The starting design was a three-helix minibinder of 66 residues, modelled against regulator of G protein signaling 2 from Clupeocephala (possibly a single domain of it).

Target sequence: LSQKSQVKRKNWRNRIGFLLKTHTSKSLLHLKKRSYRPTADDVQQWAQSFDKLLGHEYGKRVFWAFLKTEFCEENIEFWTACEDFRNVTSSKALASKANSIYEEFISSEAPKEINLDFHTKNTIVQNLREPTVTSFLAAEKKVYSLMENDSYPRFINSKLYKEMCAAARGEG

Starting sequence: MEGMTPNQKEKFAKSELRMIVRALRYVPKDSPEFEALKEEYYRLIVEYSELTGDYFGLFLYYLFYT

Modelled complex:
């Protein structure tokens, strides 16, 4: 790459950085729209277990933002869709939602394709015609485990999490 | 990325960014390899942001790599 190309990239970076400082992203605005902030105890509990983090709505949104910095936010989006799927009560809605999850996350053409092993994907495909509330359970558990063993440890050691802790204690 | 649909271009750029972020964890921060990865990350994040209209990742690049 030429020296002019590198200079152009630096200028673009500065322009975007300036714009973002004056225009908060929707994700950051969404985090600030809540009528309350998590307590210091809430934030501390997120580091105790992945269940505590994902069981808290604000915690889940912060973790989503963290996954975006690593370009793998589809993992938490998929997990959430699978969790919601298990609670569907209508067999017509079940079939419709199963197809939506497949098209968004599982298909090779899926815009948010997740990394699942062939066997797990194949089992999902075989059951799409007559889905049950457990059709995505194996995939849900595998993606949860992937996040718990990979992304989650990095999150609790991240600047983002540490700043949340400081803000919750008023050290901010 | 010639001949790719916008969706395919986006998925490709995202996959490359994911790999670069992983590589940056393991390369010494004062090495020429680290600087090369930062340059490639910047090129791809600009392209990805333009493809998606989502400038969050470019904002974070500004905060962490400058």
């Amino acid at each position: 790459l030429s020296q002019k190309s590198q200079v152009k990239r630096k200028n673009w970076r500065n322009r975007i950085g300036f714009l973002l400082k004056t225009h908060t992203s929707k994700s950051l605005l969404h985090l600030k729209k809540r009528s309350y902030r998590p307590t210091a105890d809430d934030v501390q509990q997120w580091a105790q277990s992945f269940d505590k983090l994902l069981g808290h709505e604000y915690g889940k949104r912060v973790f989503w933002a963290f996954l975006k910095t690593e370009f793998c936010e589809e993992n938490i989006e998929f997990w959430t869709a699978c969790e919601d799927f298990r609670n569907v009560t209508s067999s017509k809605a079940l079939a419709s939602k199963a197809n939506s999850i497949y098209e968004e996350f599982i298909s090779s053409e899926a815009p948010k394709e997740i990394n699942l092993d062939f066997h797990t994907k194949n089992t999902i495909v075989q059951n799409l015609r007559e889905p049950t509330v457990t059709s995505f359970l194996a995939a849900e558990k595998k993606v949860y485990s992937l996040m718990e063993n990979d992304s989650y440890p990095r999150f609790i050691n991240s600047k983002l999490y540490k700043e949340m802790c400081a803000a919750a204690r008023g050290e901010g | 990325m010639e001949g790719m649909t916008p969706n395919q271009k986006e998925k490709f750029a995202k996959s490359e960014l994911r790999m670069i972020v992983r590589a940056l964890r393991y390369v010494p921060k004062d090495s020429p390899e680290f600087e090369a990865l930062k340059e490639e990350y910047y090129r791809l994040i600009v392209e990805y942001s333009e493809l998606t209209g989502d400038y969050f990742g470019l904002f974070l690049y500004y905060l962490f790599y400058t």

Binder helices 1 and 2 surrounded target Phe71 with Lys14, Leu17, Val21, Tyr41, Ile45 and Tyr48. Basic residues on helix 1 paired with target Glu70, Glu73, Glu74 and Glu113, while helix 3 lay against target Leu20, Lys68 and Thr69. All structures and binding effects were computed with a predictive model rather than measured. Residues below belong to the binder unless assigned to the target.

## Trial 1

Asn7Met, Tyr42Trp, Glu50Leu and Tyr62Trp were made together. Asn7 had grazed target Glu109 and Pro111, and Tyr42 target Lys8; the others had no stable partner. Scoring suggested essentially unchanged binding, so the starting design remained the baseline, the design on which further swaps were made. In a shifted pose, Met7 met target Pro111, Trp42 target Trp12 and Ile16, and Trp62 target Ile16 and Leu20. The added nonpolar contact apparently brought no net benefit.

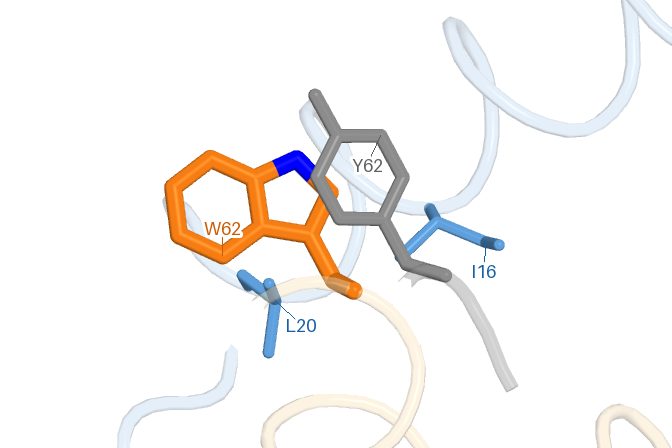
Tyr62Trp beside target Ile16 and Leu20, with the old side chain gray, the new one orange and target residues blue. Throughout, dashed lines are the polar contacts of just the one model drawn; a bond that most other predictions lack is treated as absent in the text.

## Trial 2

Tyr48Met, Glu50Leu, Asp54Gln and Phe59Arg were combined. Tyr48 had touched target Phe71, Asp54 had paired with target Lys68, and Phe59 had rested on target Leu20. The swaps left the predicted hold far looser than the baseline's. The binder could not be placed reliably; losing aromatic packing and a salt bridge may both have contributed.

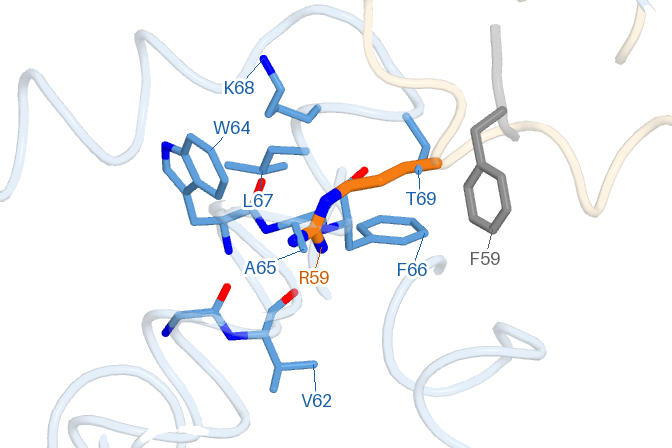
Phe59Arg overlaid on the baseline pose, near target Trp64, Ala65, Lys68 and Thr69.

## Trial 3

This trial joined Lys11Glu, Leu17Ala, Leu60Gln and Tyr61Arg. Lys11, Leu17 and Leu60 had contacted target Glu113, Phe71 and Thr69, respectively; Tyr61 had no regular partner. Next to the baseline, the variant was predicted to bind far worse. Its pose was uncertain, but an acid facing target Glu113 and reduced packing at target Phe71 were plausible causes.

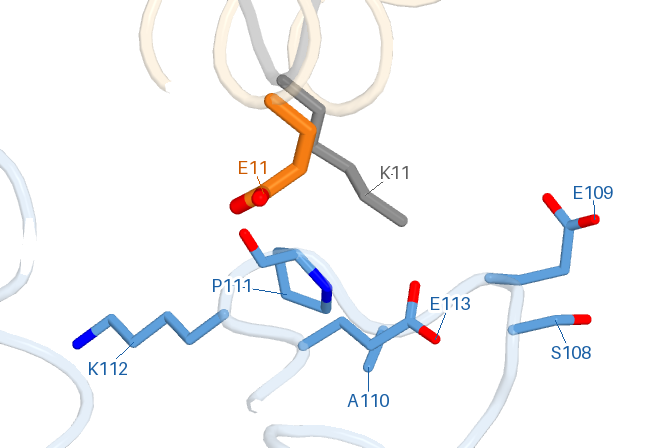
Lys11Glu overlaid on the baseline pose, beside target Ser108 through Glu113.

## Trial 4

The swaps were Lys14Gln, Tyr42Arg, Tyr55His and Phe56Leu. Lys14 had bridged target Glu73 and Glu74, and Phe56 had leaned on target Lys68; the tyrosines made little contact. The model expected binding to fall. No dependable pose emerged, and removal of the Lys14 charge was only one possible reason.

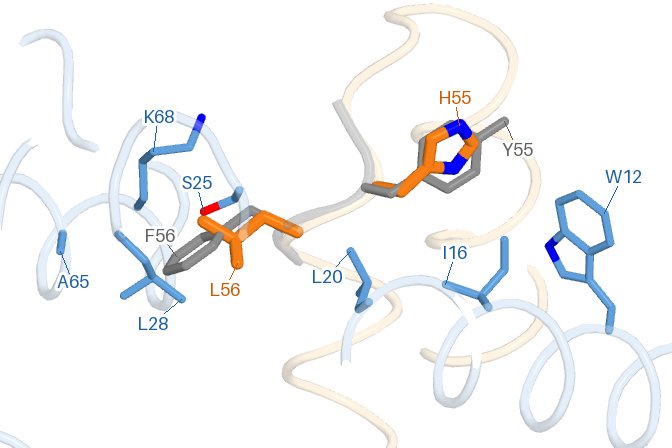
Phe56Leu and Tyr55His overlaid on the baseline pose, with target residues including Leu20, Leu28 and Lys68.

## Trial 5

Thr66Ala changed the last residue, which had no lasting target contact. With it in place, the target was predicted to be engaged about as well as by the baseline, and it was not kept. The pose shifted and the Ala66 backbone hydrogen-bonded to target Arg9, a terminal contact that seemingly added little.

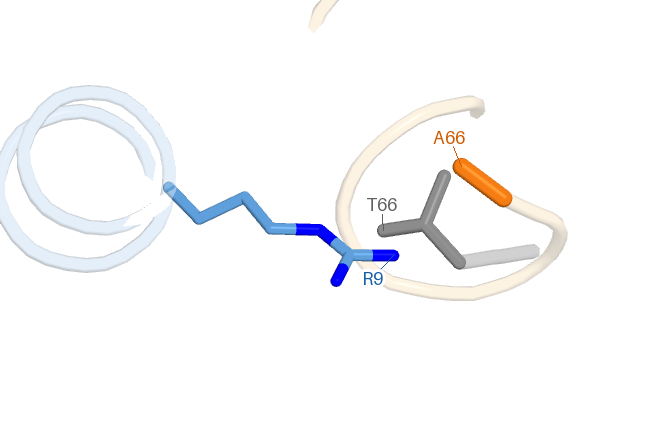
Thr66Ala beside target Arg9.

## Trial 6

Lys14His, Leu17Phe, Val21Glu and Asp54Ala altered three residues around target Phe71 and the partner of target Lys68. Scoring suggested much poorer binding. No pose was well defined. The set probably disturbed the nonpolar pocket while also removing salt bridges.

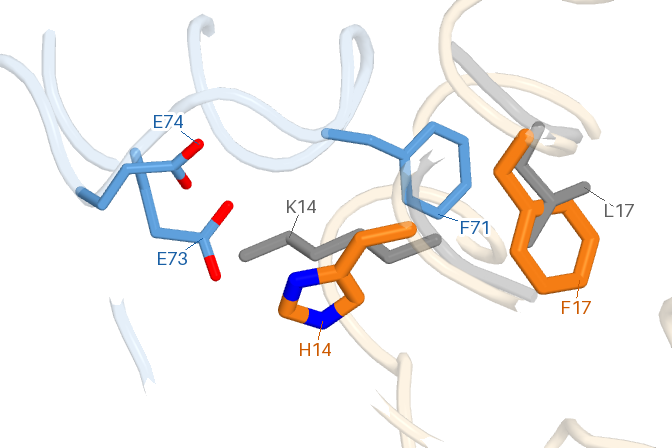
Lys14His and Leu17Phe overlaid on the baseline pose, with target Phe71, Glu73 and Glu74.

## Trial 7

Leu17Arg alone replaced a leucine lying against target Phe71. It left the modelled hold far looser than the baseline's, with no reliable placement. A long, charged side chain was probably a poor substitute for compact hydrocarbon beside that ring.

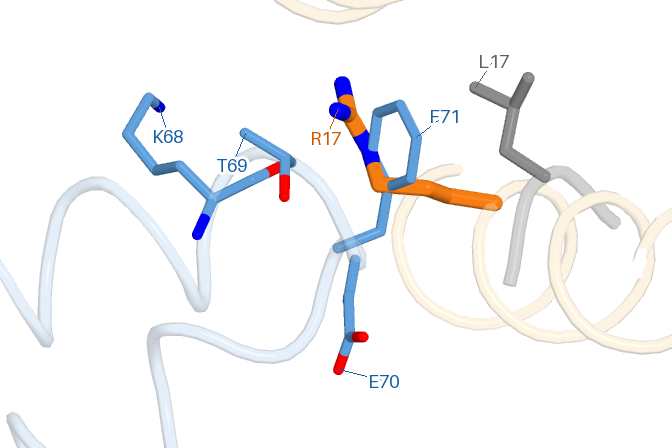
Leu17Arg overlaid on the baseline pose, near target Lys68 through Phe71.

## Trial 8

Lys11Tyr replaced a lysine that paired with target Glu113 and hydrogen-bonded to the backbone of target Ser108 and Ala110. Next to the baseline, the variant was predicted to bind far worse, and its pose was unresolved. A neutral ring presumably could not replace an ammonium group that satisfied both an acid and backbone carbonyls.

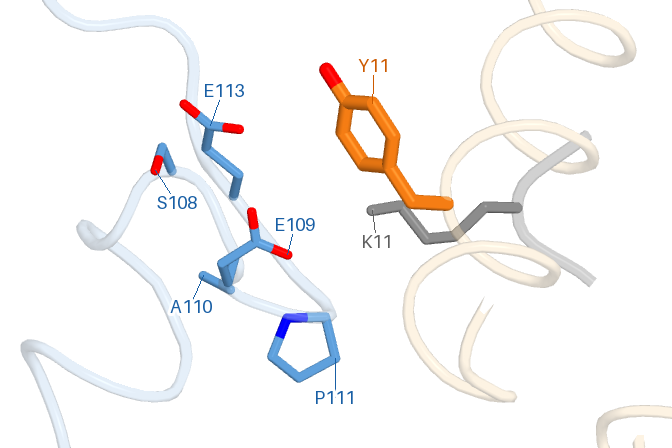
Lys11Tyr with target Ser108, Ala110 and Glu113.

## Trial 9

Lys38Met changed a helix 2 residue without a consistent target partner. The model expected binding to rise sharply, and the variant became the baseline. Met38 made no stable contact either, but the pose shifted: Glu35 reached target Ser5 and paired with target Arg9, and Tyr42 settled on target Trp12. The effect seemed indirect; removing a positive charge may have eased the approach of the target's basic N-terminal segment.

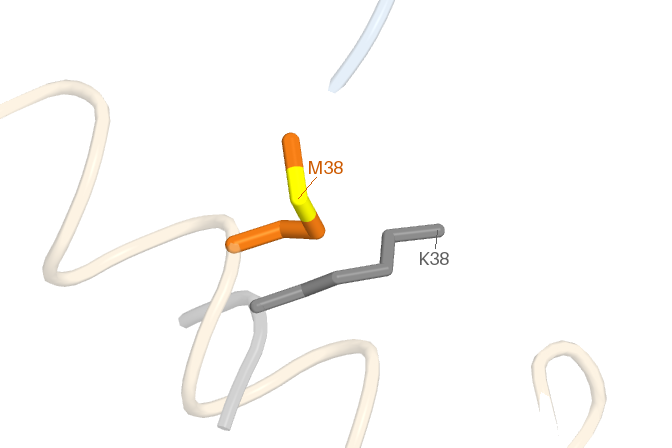
Lys38Met, with no target residue near enough to draw.

## Trial 10

Glu35Gln, Ile45Lys, Phe56Arg and Phe59Asp came together. Glu35 had paired with target Arg9 and Ile45 had touched target Phe71. Phe56 had lain against target Leu31, Trp64, Ala65 and Lys68, and Phe59 against target Leu20 and Leu28. With these swaps, predicted engagement was far worse than the baseline's. Gln35 lost its contacts, Lys45 stayed on target Phe71, Arg56 sat near target Lys68, and Asp59 hydrogen-bonded to target Ser27. Like-charge repulsion and lost nonpolar packing probably contributed.

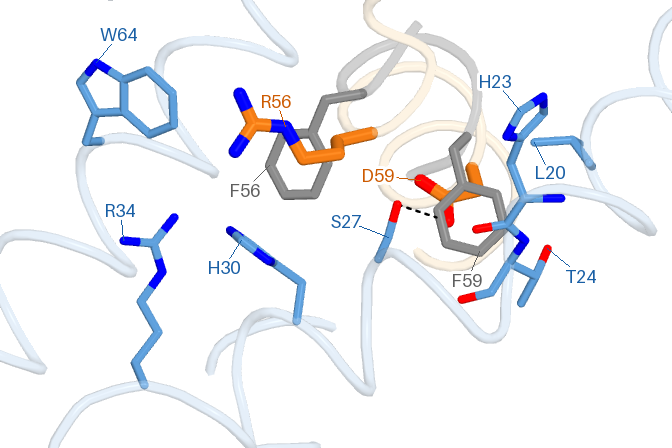
Phe56Arg and Phe59Asp among target Leu20, His23, Ser27 and Trp64.

## Trial 11

Tyr42Phe removed the hydroxyl from a ring resting on target Trp12 and Ile16. Scoring suggested about the same binding, and the baseline stood. Phe42 kept both contacts and also touched target Arg15, implying that the hydroxyl was dispensable.

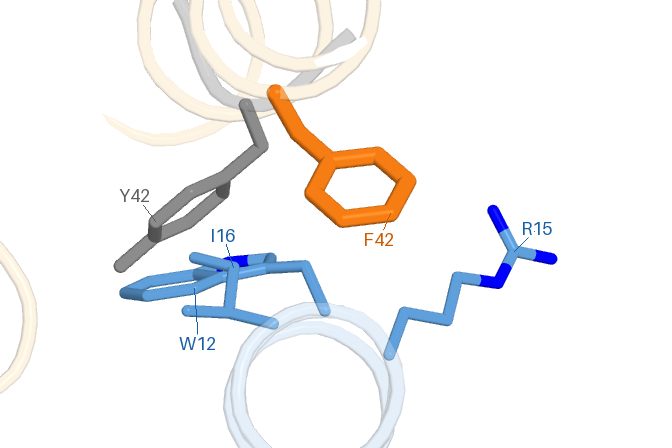
Tyr42Phe with target Trp12, Arg15 and Ile16.

## Trial 12

Phe34Trp, Phe59Glu, Phe64Tyr and Thr66Leu were combined. Phe34 had no stable partner; Phe59 had touched target Leu20 and Leu28, Phe64 target Lys159, Leu160 and Glu163, and Thr66 had hydrogen-bonded to target Arg13. The swaps left the predicted hold tighter, and all four entered the baseline. Trp34 and Met38 now met target Trp12, and Leu66 traded hydrogen bonds for packing against target Trp12, Arg13 and Ile16. Glu59 and Tyr64 kept their predecessors' neighbours, with Glu59 adding a hydrogen bond to target Ser25. Fuller burial of target Trp12 was a plausible cause, although no swap was isolated here.

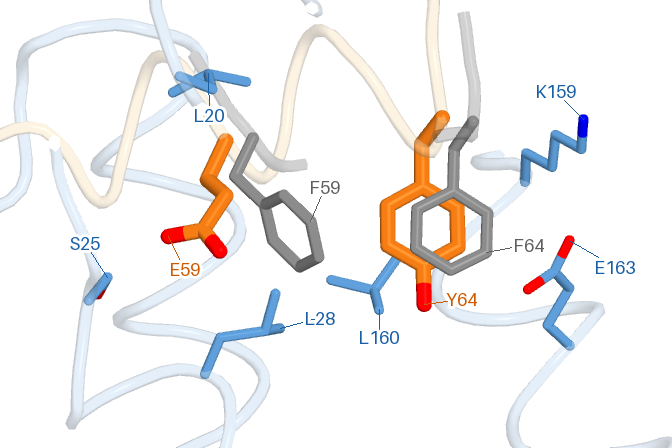
Phe64Tyr and Phe59Glu with target Leu20, Ser25, Leu28, Lys159, Leu160 and Glu163.

## Trial 13

Leu63Arg replaced a leucine touching target Leu28. Next to the baseline, the variant was predicted to bind about equally well, and it was not retained. Arg63 formed a salt bridge with target Glu163, perhaps offsetting the lost packing.

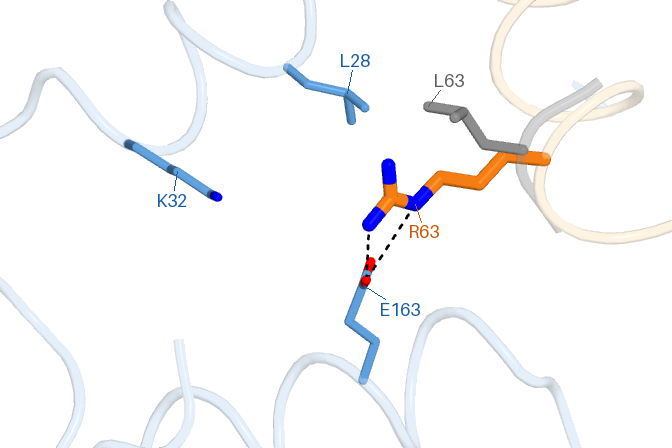
Leu63Arg with target Leu28, Lys32 and Glu163.

## Trial 14

Tyr41Arg replaced one of the rings around target Phe71. The model expected binding to hold, and the baseline was unchanged. Arg41 had no persistent contact. Elsewhere, Trp34 left target Trp12 while Glu39 paired with target Lys8. Either such rearrangements compensated, or Tyr41 was a minor part of the pocket.

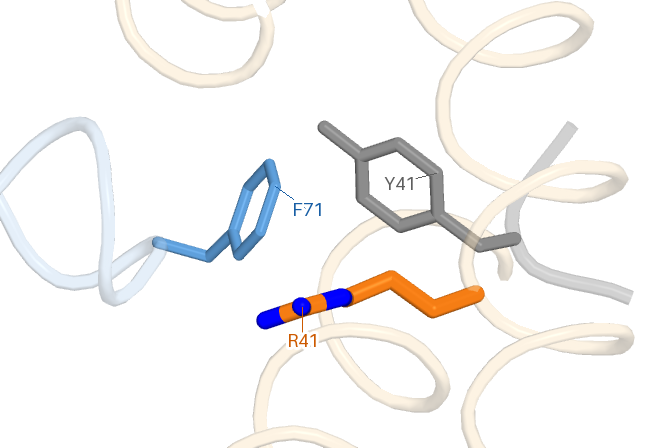
Tyr41Arg beside target Phe71.

## Trial 15

The swaps were Val21Ile, Trp34Phe, Gly57Lys and Tyr62Glu. Val21 had touched target Glu70 and Phe71, and Trp34 target Trp12. Gly57 had skimmed target Lys68 and Thr69, and Tyr62 had covered target Arg13, Ile16, Gly17 and Leu20. With these in place, modelled engagement was far worse than the baseline's, and no trustworthy pose remained. Lysine crowding target Lys68, or an acid on a largely nonpolar patch, could have been responsible.

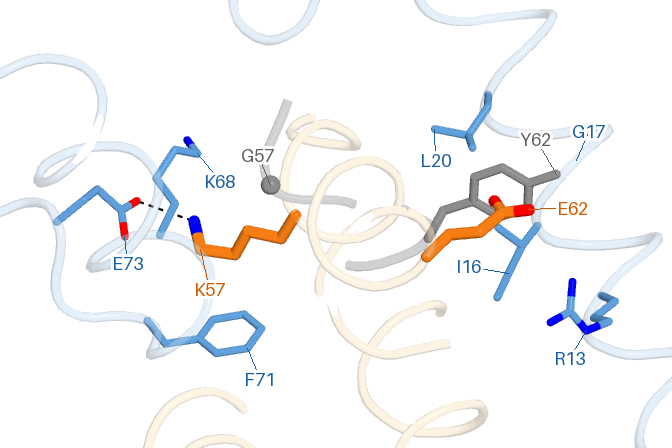
Tyr62Glu and Gly57Lys with target Arg13, Ile16, Leu20 and Lys68.

## Trial 16

Asn7Leu, Asp30Gln, Tyr41Trp and Asp54His were made together. Asn7 had hydrogen-bonded to the backbone of target Glu109, Tyr41 had touched target Phe71, and the aspartates had paired with target Arg9 and Lys68. Scoring suggested much poorer binding. The pose was indeterminate; losing several polar links at once was a possible cause.

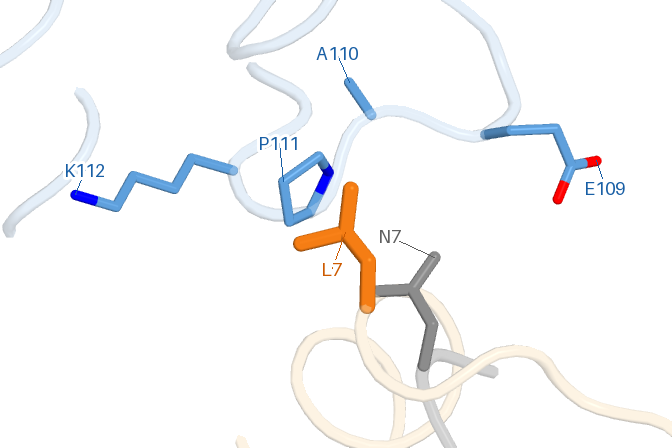
Asn7Leu overlaid on the baseline pose, beside target Glu109 through Lys112.

## Trial 17

Glu59Phe restored the original residue where glutamate had contacted target Leu20, Ser25 and Leu28. It left the predicted hold about as it was, so Glu59 stayed. Phe59 lay against target Leu20, Ser27 and Leu28 without the hydrogen bond. The gain in trial 12 therefore probably arose among the other three swaps.

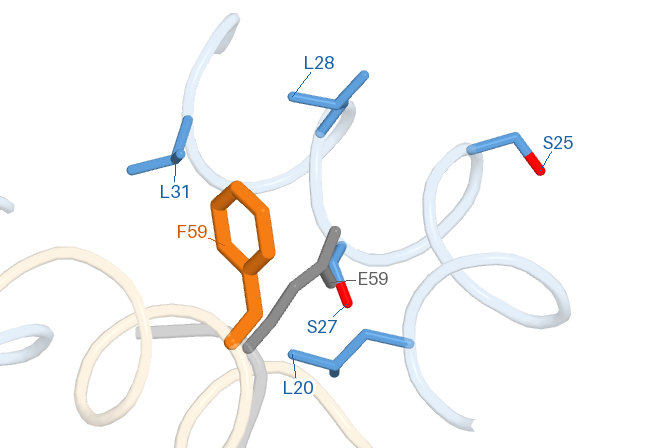
Glu59Phe with target Leu20, Ser25, Ser27 and Leu28.

## Trial 18

Val21Tyr enlarged a residue touching target Glu70 and Phe71. Next to the baseline, the variant was predicted to bind far worse. Tyr21 retained only target Glu70, suggesting that its ring was too bulky to fit beside target Phe71.

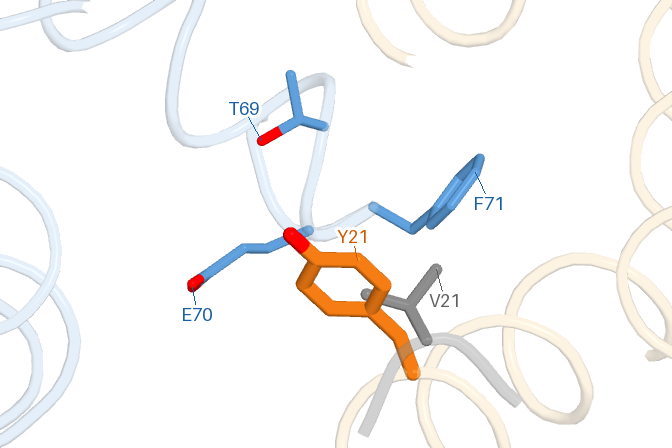
Val21Tyr with target Thr69, Glu70 and Phe71.

## Final design and target preferences

The best design came from trial 12 and carried Phe34Trp, Lys38Met, Phe59Glu, Phe64Tyr and Thr66Leu. It was predicted to bind far better than the start, with a confidently modelled interface.

Final sequence: MEGMTPNQKEKFAKSELRMIVRALRYVPKDSPEWEALMEEYYRLIVEYSELTGDYFGLELYYLYYL

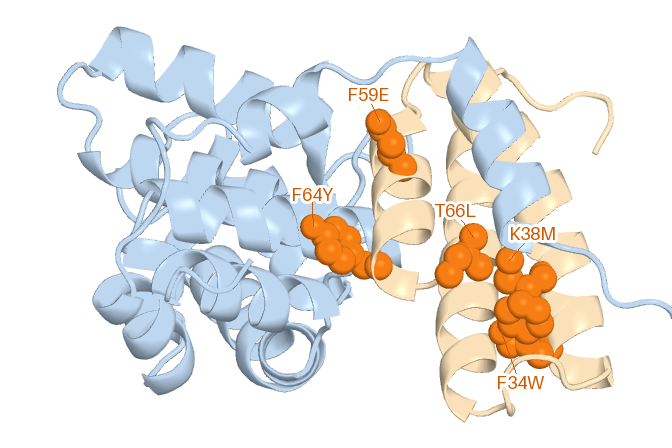
The final complex, with the target pale blue, the binder pale orange and side chains differing from the start as orange spheres.

The predictions favored a snug nonpolar pocket around target Phe71, with compact aliphatic residues at binder positions 17 and 21, supported by Ile45 and Tyr48. They also favored lysine at position 11, facing target Glu113 and the adjoining backbone. Salt bridges from Lys14, Arg18, Arg25 and Asp54 persisted, although none was tested alone.

The predicted gains accompanied closer contact with the target's N-terminal region: methionine in place of lysine at 38, a retained aromatic ring at 42 and, as part of a set, Trp34 and Leu66 around target Trp12. Position 59 accepted phenylalanine or glutamate, and positions 41 and 63 tolerated arginine. The clearest things to avoid were positive charge at 17, a large ring at 21 and loss of the lysine at 11. Sets that put charges in place of Ile45, Phe56 or Tyr62 were also disfavored, though their individual effects remained unresolved.